The surface this binder covers combines helices and connecting loops, with greasy patches set among charged side chains. It belongs to the target, a phage replisome organiser N-terminal domain-containing protein from Bacillota. The binder is a 94-residue minibinder built from three helices. Structures and outcomes alike are calculated from modelled interfaces; none is measured in the laboratory.

Target sequence: MADNKKYYYLKLKENFFESEEMALLEGQENGMEYSLILLKMYLRSLKGEGKLMFRNLIPYTPETLARVLRHDERIVKEAIDIFEGLGLIEKLDGGAIFMTDIQNFIGESSTEADRKRAYRAKIEKEREMEAQGKG

Starting binder sequence: HVVFEEGDTPEEKALRRELARLGAEIKRKNLAVADAFIEGESDESFLRKADDLAEVAKKYLIVAFKLKIKIAEKKYGGFLPPEVMRQYYAALRQ

Predicted starting complex, target first:
């Protein structure tokens, strides 16, 4: 299944809140809110492989992003400027925000996560073999 | 699993226990988000699980800032430079 590789890369690393990127944000005046905004942006970008897209079709504007994240629009605009200045995001052609460091937060952190994925793949293969054997 | 530091006060130990509890909850909700993606759940269901994770993360960040403040207060003898204090307390009040 092609999606098993994406599953490994689409969950937050166990050390997400201990990352250097989070430490850089925590030193700023509104750092806790910026850190939460960054996390929410990562989570919403998962299905778009780093791109912030409504239903994978329409780029979020800062205004619509603030609404869906439930943060003040001015704070979200400030956060976006800071994230862009730090290289944590970039704006793509067409206006979509891309989470440039998504691999630093997603998908490689845990032997436990790898074992769970392998176990699920094993169970699904066993179910397929049983169905074929009876079919 | 809680990792204490040498010289922790009872308040610092309590905050570290709460961080460990919230960290475990984050781990469980992070797996739920990943599972929702793999199982092909609707966008609404996926985002609801992402929102649940974000709520626990907010609690985690608040407790983490409280711990950092307590450690910094102890390090500076109960007084932080005004600039540092403004940054920490402004972040916690938002």
């Amino acid at each position: 299944m092609a999606d098993n590789k994406k599953y490994y890369y689409l969950k937050l690393k166990e050390n997400f809140f201990e990352s250097e990127e989070m430490a850089l944000l925590e030193g700023q005046e509104n750092g806790m809110e910026y850190s939460l905004i960054l996390l929410k942006m990562y989570l919403r970008s998962l299905k778009g492989e780093g791109k912030l897209m409504f239903r994978n079709l329409i780029p979020y504007t800062p205004e619509t992003l603030a609404r869906v994240l439930r943060h003040d629009e001015r704070i979200v605009k400030e956060a976006i400027d800071i994230f862009e200045g730090l290289g944590l995001i970039e704006k793509l052609d067409g206006g979509a925000i891309f989470m440039t460091d998504i691999q630093n937060f997603i998908g490689e952190s845990s032997t436990e996560a790898d074992r769970k994925r392998a176990y699920r793949a094993k169970i699904e293969k066993e179910r397929e073999m049983e169905a074929q054997g009876k079919g | 699993h809680v990792v204490f530091e040498e010289g922790d006060t009872p308040e610092e130990k309590a905050l570290r226990r709460e961080l460990a509890r919230l960290g475990a909850e984050i781990k469980r909700k992070n797996l739920a988000v990943a599972d929702a993606f793999i199982e092909g759940e609707s966008d609404e269901s996926f985002l609801r699980k992402a929102d649940d994770l974000a709520e626990v993360a907010k609690k985690y960040l608040i407790v983490a800032f409280k711990l950092k403040i307590k450690i910094a207060e102890k390090k500076y003898g109960g007084f932080l430079p005004p600039e540092v204090m403004r940054q920490y307390y402004a972040a916690l009040r938002q």

In the starting model, binder helix 1 runs along the target's Leu10 to Glu14 stretch, where Asn30 hydrogen-bonds to the backbone of Leu12. Helix 2 supplies the broad middle: Leu61 lies against target Phe17, Met32 and Leu36, while Asp43 and Asp51 pair with target Lys47 and Arg70. Helix 3 adds an edge near Glu29 and Met32. Each step below tests substitutions on the current lead, beginning with this design.

### Step 1: Lys27 and Tyr60

Problem: Does tyrosine in place of Lys27 (helix 1), together with arginine in place of Tyr60 (helix 2), strengthen or weaken the complex with the target?

Solution: Neither, by prediction; the current lead stays. Lys27 forms a salt bridge with target Glu14, and Tyr27 finds no lasting partner. Arg60 keeps Tyr60's contact with target Phe17 and adds a salt bridge to Glu18. One charge pair goes as another arrives, which may explain the balance.

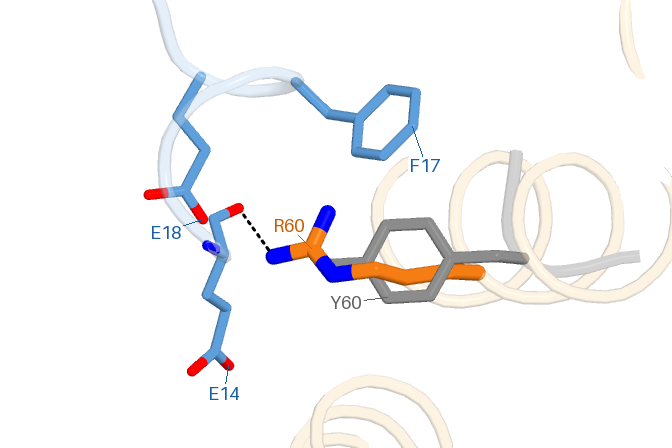
Arginine (orange) in place of the binder's Tyr60 (gray), near target Glu14, Phe17 and Glu18 (blue). Dashes in these pictures mark polar contacts in a single prediction; the text counts only contacts that most of the models share.

### Step 2: Ala50 and Leu61

Problem: Evaluate how tyrosine in place of Ala50 and phenylalanine in place of Leu61, both on helix 2, affect this binder compared with the current lead.

Solution: The pair probably underperforms it by a wide margin, so the lead is unchanged. Ala50 touches target Leu43, and Leu61 sits against Phe17, Met32 and Leu36. With both replaced, the model gives no trustworthy placement. Both newcomers are bulkier, so crowding is a plausible cause, though the pair cannot be separated.

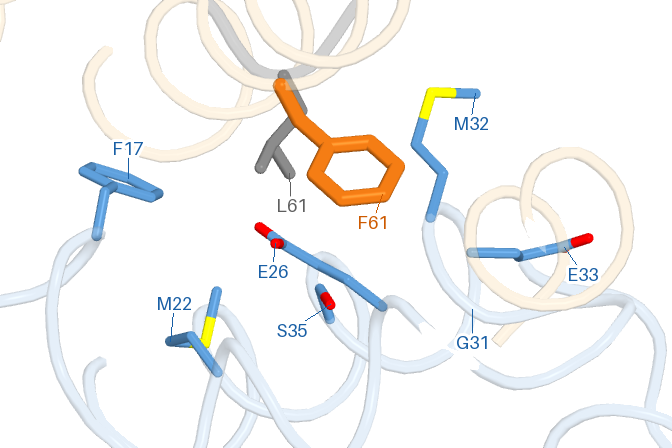
Phenylalanine in place of Leu61, laid onto the earlier design's pose, near target Phe17, Met32 and Glu26.

### Step 3: Phe37 and Asp43

Problem: Should I expect aspartate in place of Phe37 (helix 1) and glutamate in place of Asp43 (helix 2) to leave binding to the target intact, or change it?

Solution: Expect a large change for the worse; the current lead holds. Phe37 rests on target Leu10 and Lys47, and Asp43 pairs with Lys47. The new arrangement cannot be read reliably. Aspartate is short and charged, so it probably gives up the greasy contact with Leu10.

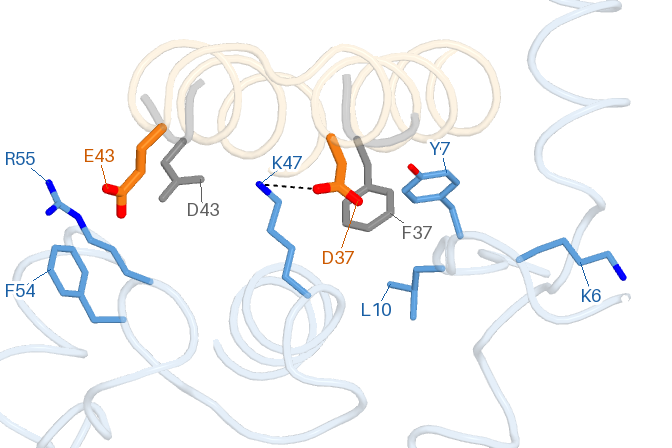
Aspartate in place of Phe37 and glutamate in place of Asp43, near target Leu10, Lys47 and Arg55.

### Step 4: Ala34 and Leu53

Problem: How does the variant with phenylalanine in place of both Ala34 (helix 1) and Leu53 (helix 2) stack up against the current lead on binding?

Solution: Far behind it, according to the prediction, and it is not carried forward. Ala34 touches target Lys11, and Leu53 touches Leu43. Neither phenylalanine settles into a dependable position. The added size may be too much for one or both sites.

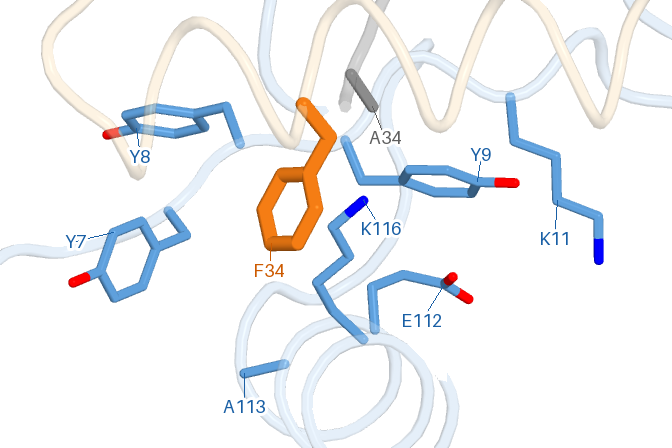
Phenylalanine in place of Ala34, near target Tyr8, Tyr9 and Lys11.

### Step 5: Ala34 and Ala57

Problem: Does proline in place of Ala34 (helix 1), with valine in place of Ala57 (helix 2), strengthen or weaken the complex with the target?

Solution: It is predicted to weaken it severely, so the lead stands. Ala34 contacts target Lys11 and Ala57 contacts Phe17; the model loses confidence in both once they change. Proline tends to disrupt helices, which may contribute, but valine's share is unknown.

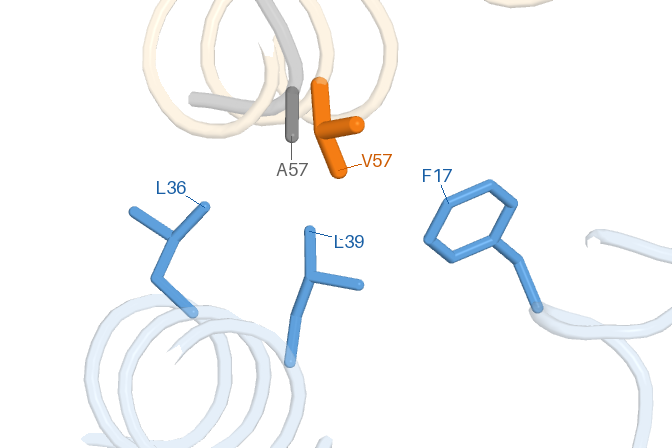
Valine in place of Ala57, near target Phe17, Leu36 and Leu39.

### Step 6: Leu47 and Glu55

Problem: Evaluate how tyrosine in place of Leu47 and methionine in place of Glu55, both on helix 2, affect this binder compared with the current lead.

Solution: The variant probably matches it, and the lead does not change. Tyr47 keeps Leu47's contact with target Arg44, while position 55 has no steady target contact before or after. That preserved contact fits an even result.

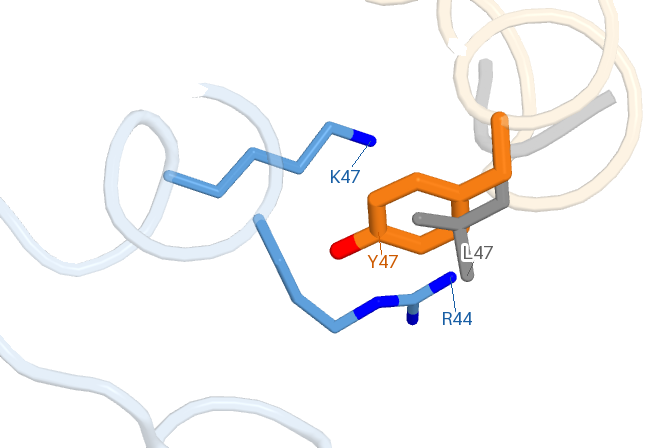
Tyrosine in place of Leu47, near target Arg44 and Lys47.

### Step 7: Leu47, Asp51 and Ala54

Problem: Should I expect three helix 2 substitutions, isoleucine in place of Leu47, arginine in place of Asp51 and serine in place of Ala54, to leave binding intact, or change it?

Solution: Expect a change for the worse, and a big one; the lead remains. The originals meet target Arg44, Arg70 and Lys40 in turn, with Asp51 forming a salt bridge to Arg70. None of the replacements has a clear modelled position. Arg51 would put positive charge near positive Arg70, a likely penalty, though three changes arrive together.

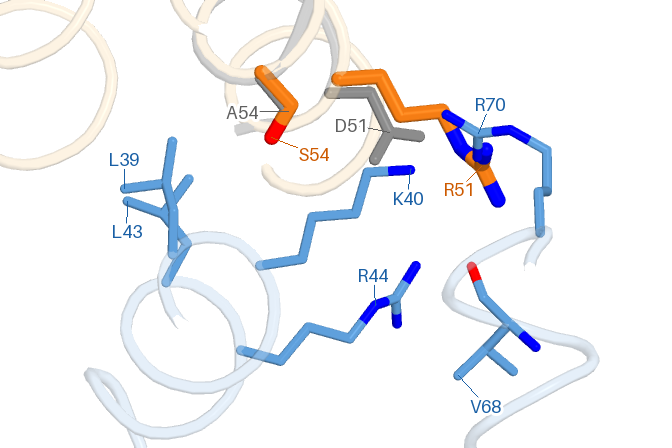
Arginine in place of Asp51 and serine in place of Ala54, laid onto the earlier design's pose, near target Lys40, Leu43 and Arg70.

### Step 8: Asn30 and Phe46

Problem: How does the variant with serine in place of both Asn30 (helix 1) and Phe46 (helix 2) stack up against the current lead on binding?

Solution: Well behind it in the prediction; the lead is kept. Asn30 touches target Lys11 and Leu12 and hydrogen-bonds to Leu12's backbone. Phe46 covers Leu46 and Lys47. The serines' contacts remain unresolved. Serine is smaller than either original, so lost coverage is a reasonable suspicion.

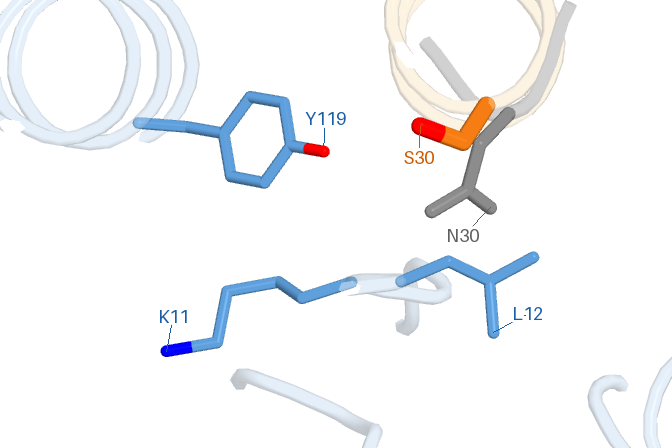
Serine in place of Asn30, near target Lys11, Leu12 and Tyr119.

### Step 9: Asn30, Phe65 and Ala90

Problem: Does the trio of leucine in place of Asn30 (helix 1), glutamate in place of Phe65 (helix 2) and phenylalanine in place of Ala90 (helix 3) strengthen or weaken the complex?

Solution: It weakens it greatly, the model predicts, and the lead is retained. Asn30 holds Leu12's backbone, Phe65 lies on target Glu26 and Met32, and Ala90 only grazes Glu29. The variant's interface is too uncertain to interpret. Glu65 would bring negative charge close to Glu26, which may hurt, but no single substitution can be blamed.

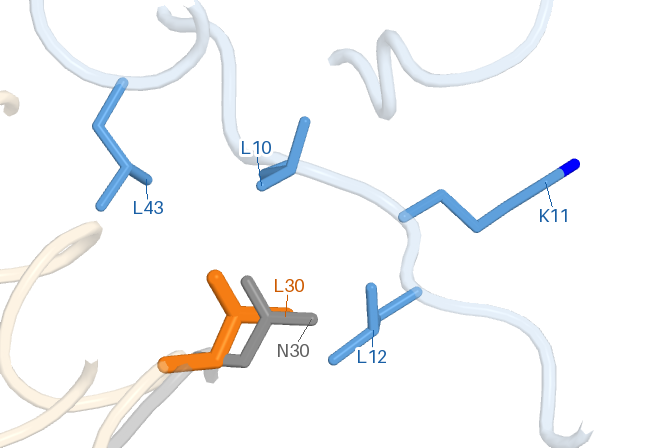
Leucine in place of Asn30, near target Leu10, Lys11 and Leu12.

### Step 10: Asn30 and Gln87

Problem: Evaluate how aspartate in place of Asn30 (helix 1) and asparagine in place of Gln87 (helix 3) affect this binder compared with the current lead.

Solution: They probably make it underperform badly, so nothing is carried forward. Asn30 has its Lys11 and Leu12 contacts, and Gln87 rests on target Glu29. No reliable replacement contacts emerge. Aspartate resembles asparagine in size but carries a charge, so the neutral amide at position 30 may matter.

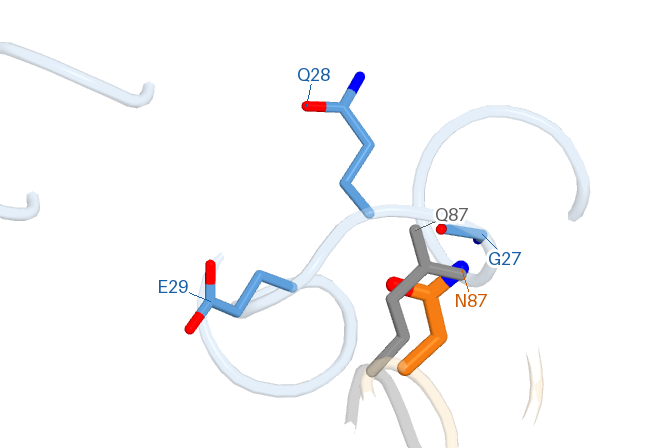
Asparagine in place of Gln87, laid onto the earlier design's pose, near target Gly27, Gln28 and Glu29.

### Step 11: Leu61 and Gln87

Problem: Should I expect valine in place of Leu61 (helix 2) and methionine in place of Gln87 (helix 3) to leave binding to the target intact, or change it?

Solution: Change it, much for the worse, on the computed ranking; the lead persists. Leu61 spans target Phe17, Met32 and Leu36, and Gln87 meets Glu29. The model cannot place the new side chains with confidence. Valine is smaller than leucine and may fill this greasy area less well.

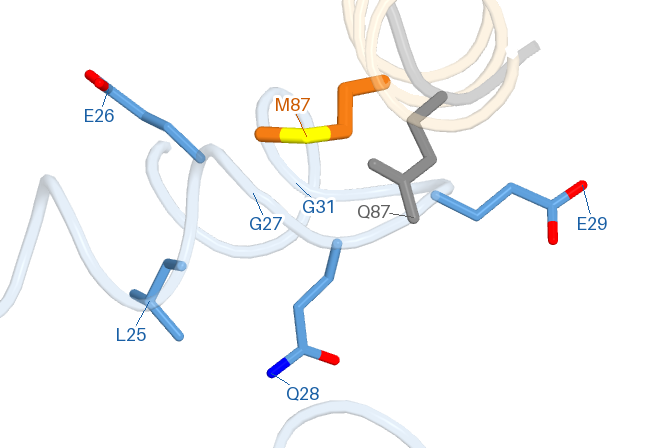
Methionine in place of Gln87, laid onto the earlier design's pose, near target Glu26, Gly27 and Glu29.

### Step 12: Phe46 and Ala91

Problem: How does the variant with glutamine in place of Phe46 (helix 2) and leucine in place of Ala91 (helix 3) stack up against the current lead on binding?

Solution: A long way behind, by prediction, leaving the lead as it is. Phe46 lies over target Leu46 and Lys47, and Ala91 touches Met32. What replaces those contacts is unclear. Glutamine lacks phenylalanine's greasy ring, a possible reason, while Leu91's effect stays hidden.

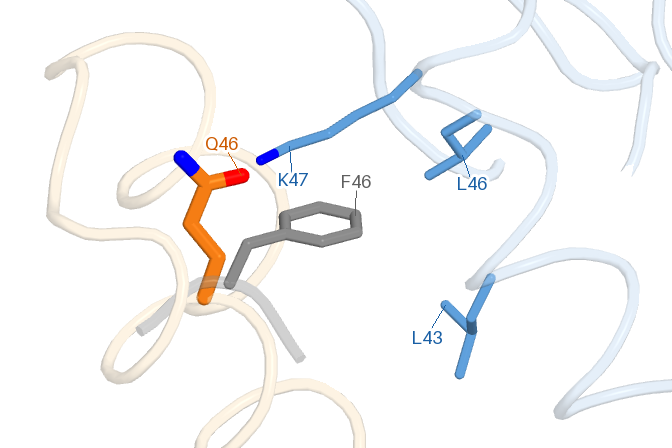
Glutamine in place of Phe46, near target Leu43, Leu46 and Lys47.

### Step 13: Gly23, Leu31 and Ala64

Problem: Does the set of asparagine in place of Gly23, aspartate in place of Leu31 (both helix 1) and glutamine in place of Ala64 (helix 2) strengthen or weaken the complex?

Solution: It strengthens it, the prediction says, and this variant becomes the current lead. Asn23 brushes target Glu14, and Gln64 brushes Phe17, Glu18 and Glu26. Leu31's light touch on Lys11 disappears, as do Asn30's contact with Lys11 and Gln87's with Glu29. These contacts do not explain the gain.

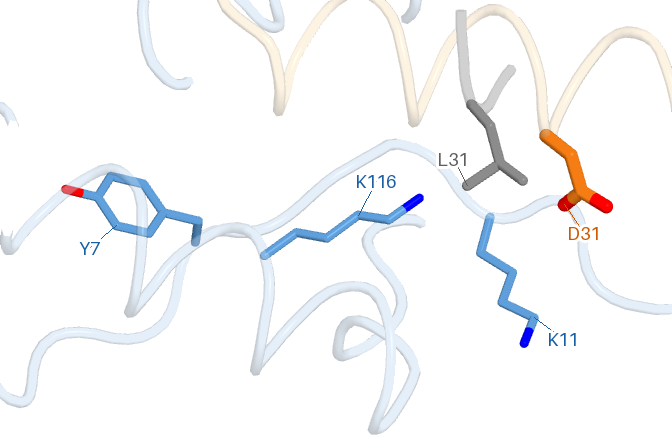
Aspartate in place of Leu31, near target Tyr7, Lys11 and Lys116.

### Step 14: Asp51 and Ala54

Problem: Evaluate how asparagine in place of Asp51 and glycine in place of Ala54, both on helix 2, affect this binder compared with the new current lead.

Solution: The pair probably underperforms it heavily, so the step 13 design stays in front. There, Asp51 only lightly touches target Arg70, and Ala54 rests on Lys40. The changed contacts cannot be assigned. Asn51 removes a negative charge near Arg70, which may cost something, but glycine could matter too.

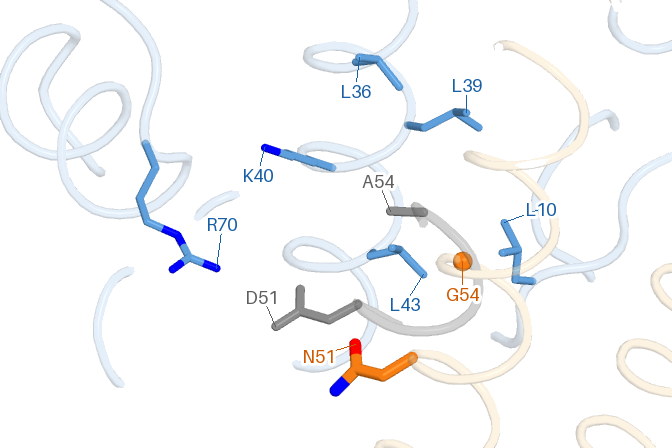
Asparagine in place of Asp51 and glycine in place of Ala54, near target Lys40, Leu43 and Arg70.

### Step 15: Lys27 and Phe65

Problem: Should I expect glutamine in place of Lys27 (helix 1) and tyrosine in place of Phe65 (helix 2) to leave binding to the target intact, or change it?

Solution: Expect a change for the better, by prediction; this pair joins the current lead. Lys27 has no steady contact in that lead, and Gln27 lightly touches target Glu14. Tyr65 stays against Met32 and gains a hydrogen bond to its backbone. Tyrosine keeps the aromatic ring and adds a hydroxyl, a likely advantage. Elsewhere, Asp31 now pairs with Lys11.

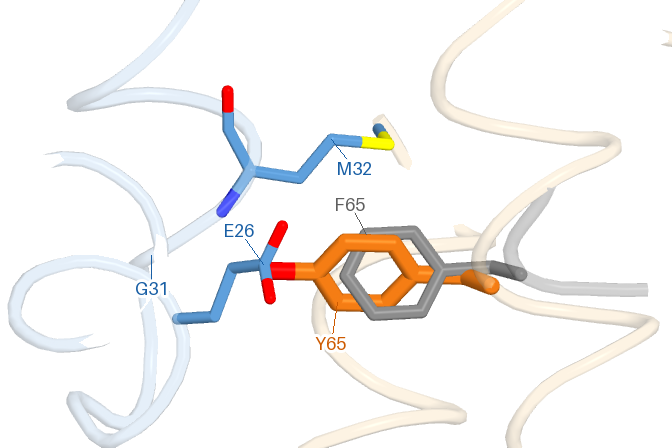
Tyrosine in place of Phe65, near target Glu26, Gly31 and Met32.

### Step 16: Phe37 and Gln87

Problem: How does the variant with lysine in place of Phe37 (helix 1) and isoleucine in place of Gln87 (helix 3) stack up against the current lead on binding?

Solution: Ahead of it, according to the model, and it takes over as lead. Phe37 touches target Leu10 and Lys47. Lys37 touches Tyr9, Leu10 and Leu46, with hydrogen bonds to the backbones of Tyr9 and Leu46. Gln87 gives up a hydrogen bond to Glu26's backbone, and Ile87 rests on Gly27. Lysine's long, polar-tipped chain may suit this mixed site, though Ile87 arrives with it.

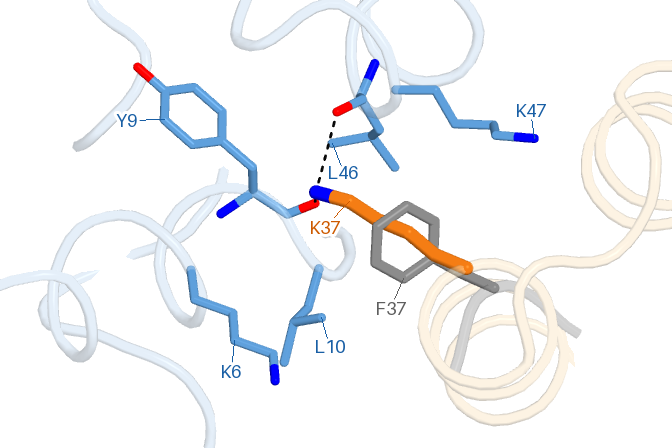
Lysine in place of Phe37, near target Tyr9, Leu10 and Leu46.

### The overall best

The step 16 design is the overall best, predicted to bind far better than the start. It carries Asn23, Gln27, Asp31, Lys37, Gln64, Tyr65 and Ile87.

Final binder sequence: HVVFEEGDTPEEKALRRELARLNAEIQRKNDAVADAKIEGESDESFLRKADDLAEVAKKYLIVQYKLKIKIAEKKYGGFLPPEVMRIYYAALRQ

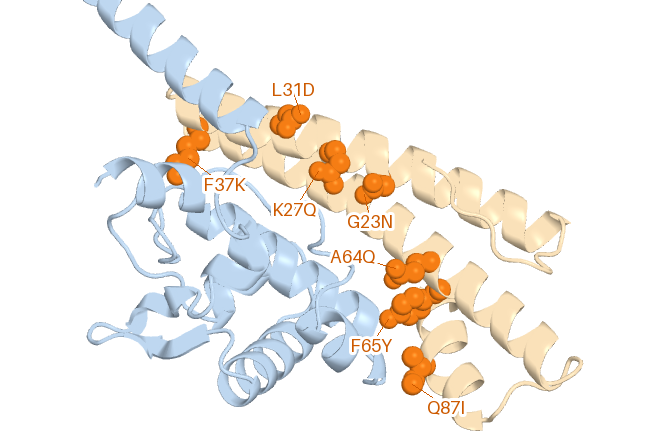
The whole final complex, with the target in pale blue, the binder in pale orange and the side chains that differ from the start as orange spheres.

### What this target wants from a binder

The predictions favor a greasy center on helix 2, ringed by polar and charged contacts. Leu61 faces target Phe17 and Met32; larger phenylalanine and smaller valine both appear in heavily losing pairs, so leucine is the cautious choice. Phe46 covers Leu46 and Lys47, and both polar replacements tried there fall in losing pairs. At 65, an aromatic residue looks suitable, with tyrosine also reaching Met32's backbone; glutamate beside Glu26 looks risky.

On helix 1, Asn30 is worth keeping for Leu12's backbone: serine, leucine and aspartate all sit in losing combinations. Position 37 accepts lysine in a winning pair but aspartate only in a losing one. Asp31, Asp43 and Asp51 offer negative charge to Lys11, Lys47 and Arg70, and neither arginine nor asparagine at 51 appears in a successful variant.

Small residues seem safest at 34, 50, 54 and 57, where every replacement tried belongs to a losing set. Positions 27, 47 and 60 look more forgiving, since each has a replacement in a variant that holds level or improves. Position 87 remains open: isoleucine is in a winning pair, asparagine and methionine in losing ones. Because the substitutions always come in groups, these are leanings to test one at a time, not settled rules.